The surface covered here, on a cystatin domain-containing protein from Fistulifera solaris, takes in a helical stretch, parts of the neighboring strands and a short turn between two of them. The binder is an antibody Fv. All structures and binding effects below are computed, and however believable they look, none has been measured.

Target: MVGGFSEIEKPEENPMLQGVTEYVQTQLPLQNQRYSFDSKKASELHLRVVQSFQQVVAGMNYRILYAVENTEGKLKGAFKVQVYDRFGDVSVTTWDDEVSVSEVSNILAGQSKLSSTDFKG

Starting Fv: VH: QVQLVQSGPEVKKPGASVKVSCKASGYNFLRHYISWVRQAPGQGLEWLGWINPFQGMTNYAQKFQGRVTMTTDTSTSTASMELRSLRSDDTAVYYCARLSRAFTPVPGRSSSAFFDPWGQGTLVTVSS VL: DIQMTQSPVSLSASVGDRVTITCRASQSIDDRLNWYQQKPGRAPKLLIYYADILHTGGPSRFSGRGSETEFSLTISSLQPEDFATYYCQQYYDLPFTFGQGTKLEIK

In silico complex, binder last:
């Protein structure tokens, strides 16, 4: 086994993930059907990185669990992505909406954690 | 305003080493790779490699592997490139450049990547 | 490595002329192509990114087109400040590579 995923500590403080998150934010109303239905309301949603993994390739693969919050900080949804960052040439390779708000709340409360194999690759 | 300011010109003999520095300002230094690109007199542009200031990860072009070392000092927002075992054909202007990105709101289109800004360049002359 | 071949290597033209410079990649790079302008004694300056998007503040007389292996930069009406060397650059794969340059000179 070569080039596995390793967990990113303090993913909310990672400047590379901050850049990736800005990109995902622009794509969310355009490509994620769950949040594309009302594009104006999608601009009122913010992404919070809950957990993330990275894999060194020619660039970086990220597996990211996002919480979707409104402007008041309320959890409105959650999803997983795999993102390929080819040194600033960023694309989402997989969207996975099979994550509930309660699952994210459990992770934030320290009651559970994902592993890198919980992502669709 | 975003700026990259490089150290001054260098004159070296074959076999020596040179270290060129690049001080960044006006942006979050940890958010962007710094690339090094050189240009021999009257010639085109050649990418040497880059460094990720956040993690210290580097990628060097194969031609320079083993001769080049790139480092950063995050406390001073400074990138440095050292080229060892200099030869006369290493005479060139050496540029640092920030790897930047821009987003387009087109479904499925990746973000873009380009060099902006560039430093002013550092002439390194290697002569016996 | 992905080789980028520009043509012509040099070009003489008059103010007001329409000029087209081409760039060919040795393999498909989708549309991951940038154009830079460089004046003597100066650093290169980004002109066009993503094959066809004019960088902020660039003159509208510049346009880019192409995809996969064939790309071009067009200046619709050449101005005195456009005499420079132009470089294409791919960012599809490492190492990043540049075309050899096209020097645009006053006729």
């Amino acid at each position: 086994m070569v080039g596995g995923f390793s967990e990113i500590e303090k993913p909310e403080e990672n400047p590379m993930l901050q850049g990736v998150t800005e990109y995902v934010q622009t794509q969310l109303p355009l490509q994620n059907q769950r949040y594309s239905f009302d594009s104006k309301k999608a601009s009122e949603l913010h992404l919070r990185v809950v957990q993330s993994f990275q894999q060194v390739v020619a660039g970086m693969n990220y597996r990211i669990l996002y919480a979707v919050e409104n402007t008041e900080g309320k959890l409105k949804g959650a999803f997983k992505v795999q993102v390929y960052d080819r040194f600033g040439d960023v694309s989402v390779t997989t969207w996975d909406d099979e994550v509930s708000v309660s699952e994210v709340s459990n992770i934030l409360a320290g009651q559970s954690k994902l592993s890198s194999t919980d992502f669709k690759g | 305003q975003v700026q990259l300011v490089q150290s001054g010109p260098e004159v070296k003999k074959p076999g020596a080493s040179v270290k060129v520095s690049c001080k960044a300002s006006g942006y979050n230094f940890l958010r962007h790779y710094i690339s090094w690109v050189r240009q021999a007199p009257g010639q085109g542009l050649e990418w040497l490699g880059w460094i990720n200031p956040f993690q210290g990860m580097t990628n060097y072009a194969q031609k320079f592997q083993g001769r080049v070392t790139m480092t950063t000092d995050t406390s001073t927002s400074t990138a440095s490139m050292e080229l060892r075992s200099l030869r006369s054909d290493d005479t060139a202007v050496y540029y640092c450049a920030r790897l930047s990105r821009a987003f387009t709101p087109v479904p499925g289109r990746s973000s873009s990547a380009f060099f902006d800004p560039w430093g002013q360049g550092t002439l390194v002359t290697v002569s016996s | 490595d992905i080789q980028m071949t520009q043509s012509p290597v040099s070009l003489s033209a008059s103010v007001g002329d329409r000029v087209t410079i081409t760039c060919r990649a040795s393999q498909s790079i989708d549309d991951r192509l940038n154009w830079y302008q460089q004046k003597p004694g100066r650093a290169p300056k980004l002109l066009i990114y993503y094959a066809d998007i004019l960088h902020t503040g660039g003159p509208s007389r510049f346009s880019g087109r192409g995809s996969e292996t064939e790309f071009s930069l067009t200046i619709s009406s050449l101005q005195p400040e456009d005499f420079a060397t132009y470089y294409c650059q791919q960012y599809y794969d490492l190492p990043f590579t540049f075309g050899q340059g096209t020097k645009l000179e006053i006729k």

Binder residues carry HC or LC for the heavy or light chain, and unlabeled residues belong to the target. Numbering runs sequentially along each chain rather than by an antibody scheme.

In the starting model, CDR-H1 and CDR-H2 meet the beginning of the helix around P15, while CDR-H3 runs along Y23 to L30 and reaches the strand at V90. Both chains surround the turn, where F87 sits between the charged D85, R86 and D89. This design is the first running best.

HC N52L/F54M, in CDR-H2, is predicted to weaken binding. HC N52 only grazes M16, whereas leucine packs against it. Methionine keeps the contacts of HC F54 with N14 and P15 and adds M16, and HC R101 settles against G88. The added contacts do not explain the decline. A flat ring may suit P15 better than a flexible chain, but the two mutations cannot be separated.

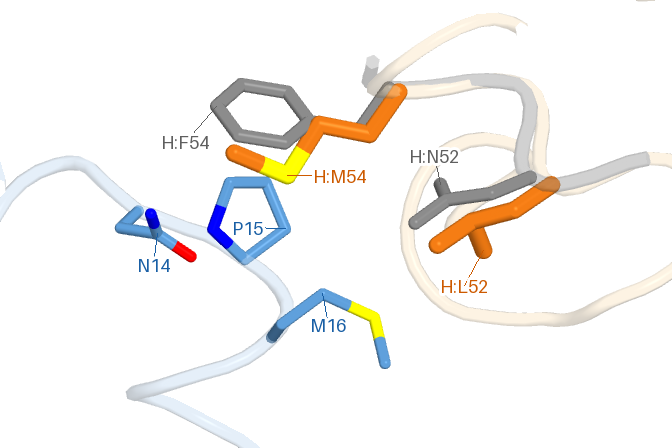
HC F54M and N52L beside N14, P15 and M16, with old side chains in gray, new ones in orange and target residues in blue. Throughout, dashed lines are the polar contacts of just the one model drawn; a bond that most other predictions lack is treated as absent in the text.

HC S110M is predicted to weaken binding sharply. This CDR-H3 serine hydrogen-bonds to D89 and rests on S91, and with methionine the complex cannot be modelled reliably. The longer side chain has no hydroxyl to offer the carboxylate and probably crowds the strand.

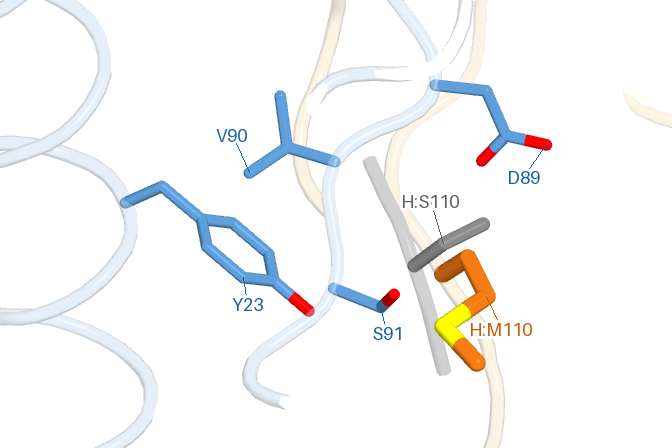
HC S110M near Y23, D89, V90 and S91.

For HC Q55H, the prediction is again much weaker binding. The CDR-H2 glutamine forms a hydrogen bond with Q54, while the histidine mutant finds no dependable placement. Histidine can also form hydrogen bonds, but its shorter, stiffer side chain may not reproduce the geometry.

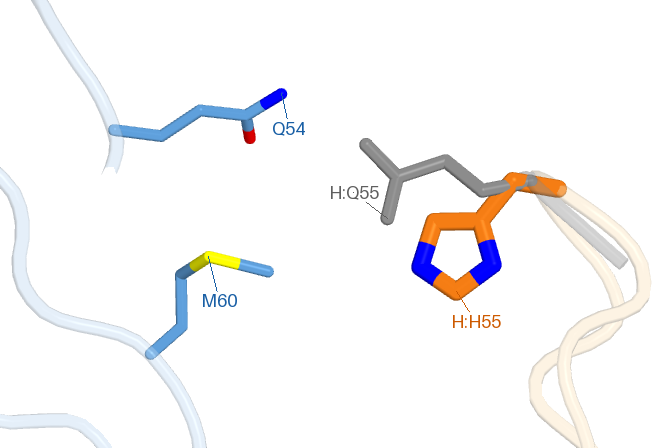
HC Q55H with Q54 and M60.

HC Y33K/T104Y is predicted to weaken binding severely. HC Y33 in CDR-H1 packs against F87, and HC T104 in CDR-H3 only brushes Q27. The mutant's position on the target is uncertain. A charge in place of a ring next to F87 is a plausible cause, though the added bulk in CDR-H3 could also be responsible.

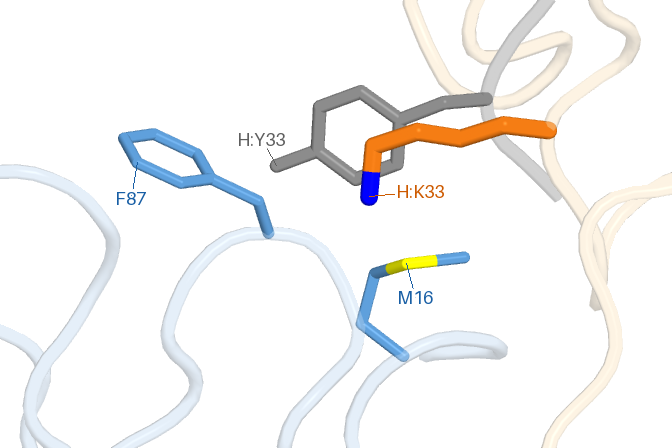
HC Y33K, one mutation of the pair, with M16 and F87.

A large drop in predicted binding follows HC F54L/L99F. The first mutation removes the ring lying on N14 and P15, and the second enlarges a CDR-H3 residue that touches F87. No trustworthy complex emerges. Both sites stay hydrophobic, so shape seems to matter at one or both.

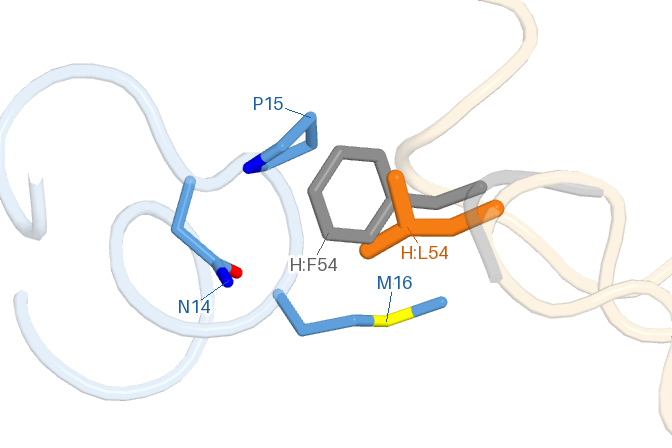
HC F54L, one mutation of the pair, against N14, P15 and M16.

HC R109A is predicted to weaken binding greatly. This CDR-H3 residue hydrogen-bonds to Y23 through its backbone, which alanine also has, yet the mutant cannot be placed with confidence. The contacts leave this unexplained, although the arginine may help the loop hold its shape.

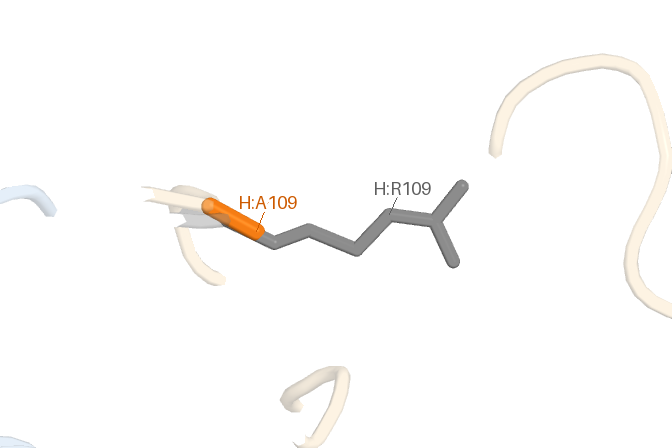
HC R109A, with no target residue close enough to be drawn.

With HC R31L/L99I, predicted binding falls steeply. HC R31 in CDR-H1 packs on P15, hydrogen-bonds to its backbone and forms a salt bridge with E22. Leucine can make neither polar interaction, and isoleucine changes the branching beside F87. The resulting binding mode is unresolved. Losing the arginine is the more obvious suspect, but it is not tested alone.

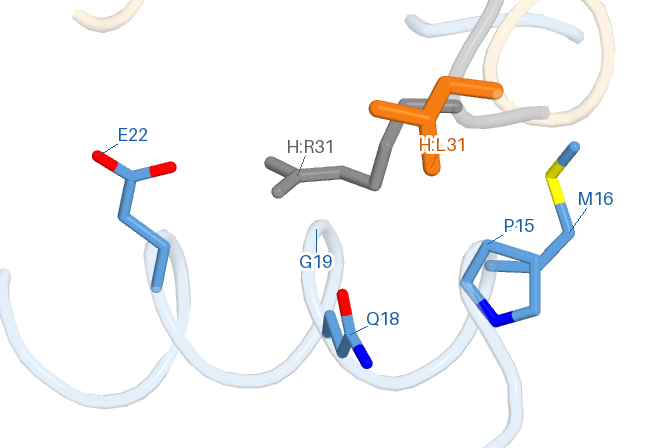
HC R31L, one mutation of the pair, near P15, M16, Q18, G19 and E22.

LC Y92D, in CDR-L3, is predicted to weaken binding. The backbone hydrogen bond to R86 survives, and aspartate adds a salt bridge to the same residue, so the contacts alone would suggest a gain. Perhaps the new ion pair does not repay the cost of shedding water, or the charge sits poorly next to LC D93.

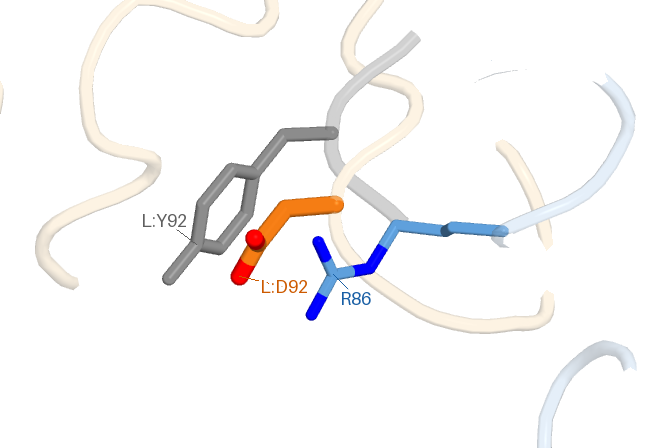
LC Y92D beside R86.

HC N52Q is predicted to strengthen binding. One extra methylene turns a glancing touch on M16 into packing, and HC R101 again comes to rest on G88. Leucine produced both contacts in a mutant that fared worse, so either the retained amide matters or the accompanying HC F54M was the liability. HC N52Q enters the running best.

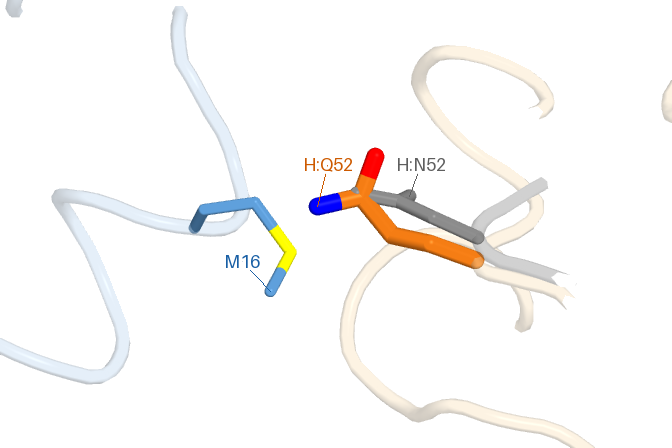
HC N52Q next to M16.

LC R32F/F96Y is predicted to weaken binding by a wide margin. LC R32 in CDR-L1 lies near the like charge of R86, but it also packs against D89 and forms a salt bridge with it. LC F96 in CDR-L3 scarcely reaches F87. The mutant has no reliable bound arrangement. Losing the salt bridge may outweigh any relief from repulsion, though the new hydroxyl could contribute too.

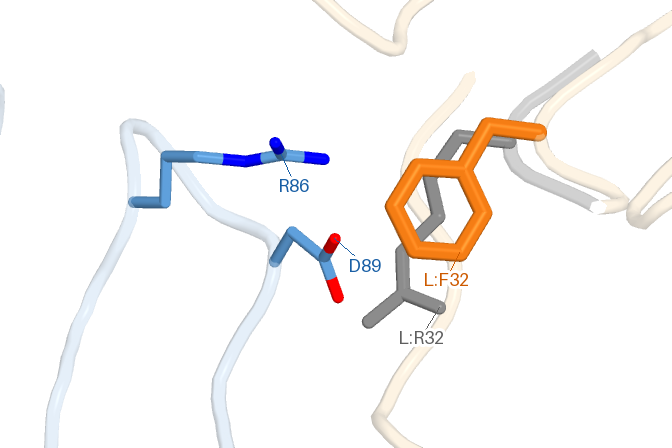
LC R32F, one mutation of the pair, with R86 and D89.

Stronger binding is predicted for HC A113I. The CDR-H3 alanine touches G88, and isoleucine extends that packing to D89, while LC R32 gives up its own packing there. Glycine has no side chain, so the larger residue probably fills spare room against the turn. The running best now carries HC N52Q/A113I.

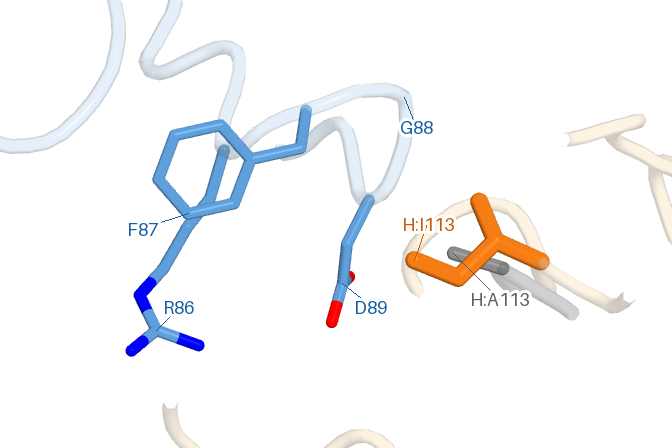
HC A113I against R86, F87, G88 and D89.

HC M57F with LC Y91R is predicted to strengthen binding further. In CDR-H2, a methionine that skims V56 and M60 becomes a ring packed on M60. In CDR-L3, a tyrosine now only loosely touching R86 and D89 becomes an arginine paired with D89. HC R101 also gains a hydrogen bond to the G88 backbone. Either mutation could account for the gain, and both join the running best.

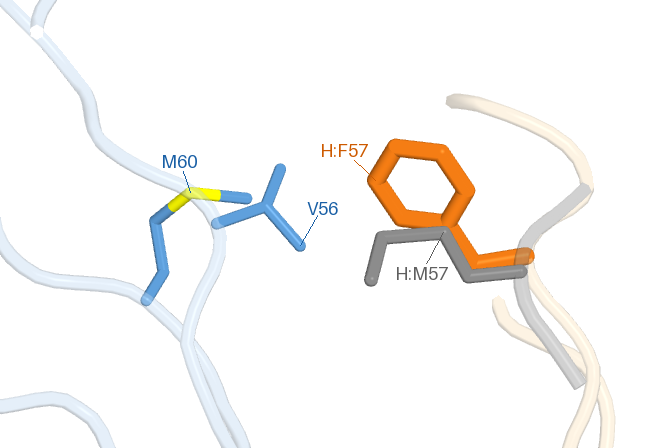
HC M57F, one mutation of the pair, with V56 and M60.

LC R91S is predicted to weaken binding. Serine loses the salt bridge with D89 and makes only faint contact with R86, and the hydrogen bond from HC R101 to G88 disappears. This supports a long, positive side chain here, although it compares arginine with serine and not with the original tyrosine. LC R91 stays.

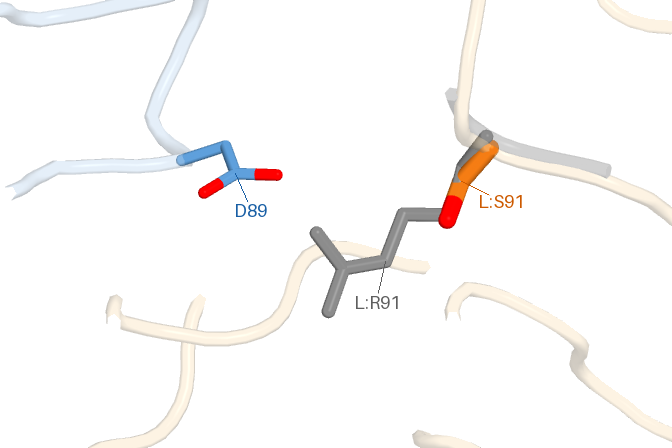
LC R91S near D89.

Predicted binding is far weaker with HC Y33F/R109Y. Phenylalanine still packs against F87, and the backbone of HC Y109 still bonds to Y23, but HC V106 and HC G108 lose their backbone hydrogen bonds to Q27. That suggests a shift in CDR-H3 and fits a structural role for the arginine, as with HC R109A. The missing hydroxyl of HC Y33 may also matter.

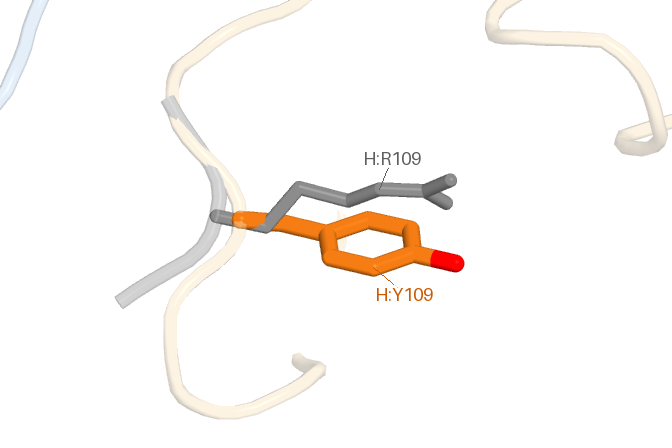
HC R109Y, one mutation of the pair, with no target residue close enough to be drawn.

HC S111R is predicted to weaken binding heavily. The CDR-H3 serine packs on Y23, hydrogen-bonds to the backbone at G88 and V90, and pairs its own backbone with V90. Arginine keeps Y23, packs on and still bonds to V90, and gains a salt bridge with D89, but loses the G88 bond and the backbone pairing. HC R101 also loses its bonds to G19 and G88, and HC R31 leaves Q18. The bulk apparently disturbs a close fit that the extra charge cannot replace.

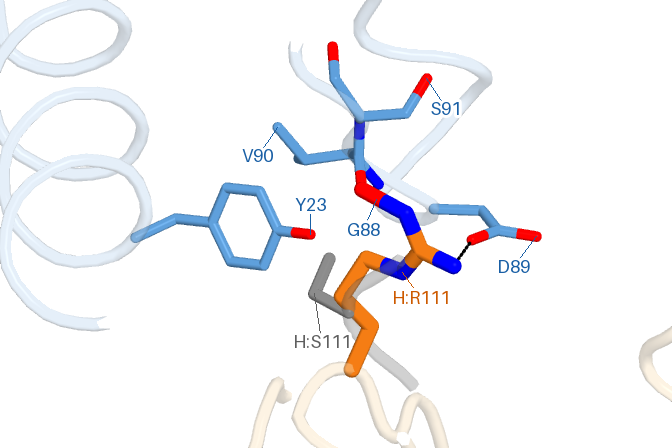
HC S111R among Y23, G88, D89, V90 and S91.

The best design overall combines HC N52Q/M57F/A113I with LC Y91R. It is predicted to bind much more strongly than the starting Fv, and its interface is modelled with confidence.

Final Fv: VH: QVQLVQSGPEVKKPGASVKVSCKASGYNFLRHYISWVRQAPGQGLEWLGWIQPFQGFTNYAQKFQGRVTMTTDTSTSTASMELRSLRSDDTAVYYCARLSRAFTPVPGRSSSIFFDPWGQGTLVTVSS VL: DIQMTQSPVSLSASVGDRVTITCRASQSIDDRLNWYQQKPGRAPKLLIYYADILHTGGPSRFSGRGSETEFSLTISSLQPEDFATYYCQQRYDLPFTFGQGTKLEIK

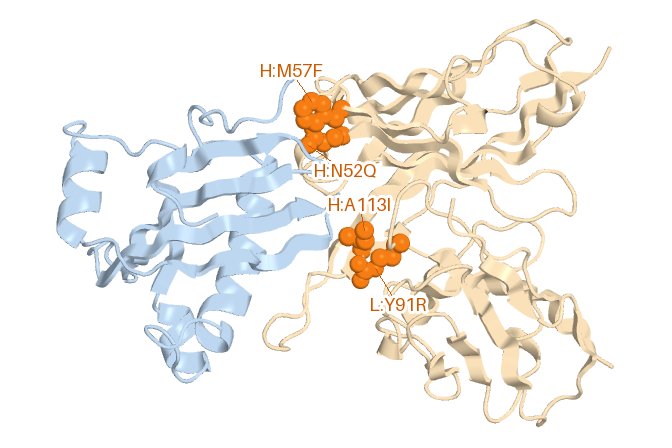
The final complex, with the target in pale blue, the binder in pale orange and the side chains that differ from the start as orange spheres.

On this target, the predictions favor a binder that encloses the turn from D85 to D89. F87 takes hydrophobic packing from HC Y33, HC W50 and LC L94, and the space by G88 suits isoleucine at HC 113. The acidic residues pair with arginines: D85 with HC R101, D89 with LC R32 and LC R91, and E22 on the helix with HC R31. Around the helix and the nearby strand, the favored design has HC F54 on P15, glutamine at HC 52 reaching M16, a ring at HC 57 on M60, and HC F103 across E22, Y23 and T26.

The predictions also favor keeping small serines at HC 110 and 111, arginine at HC 109, and the CDR-H3 backbone bonds to Y23, Q27 and V90. HC Q55 is preferred over histidine, even though its bond to Q54 is absent from the final model. They argue against bulk along the strand at V90, against disturbing the shape of CDR-H3, and against adding a salt bridge at the expense of an existing fit, as at LC 92 and HC 111.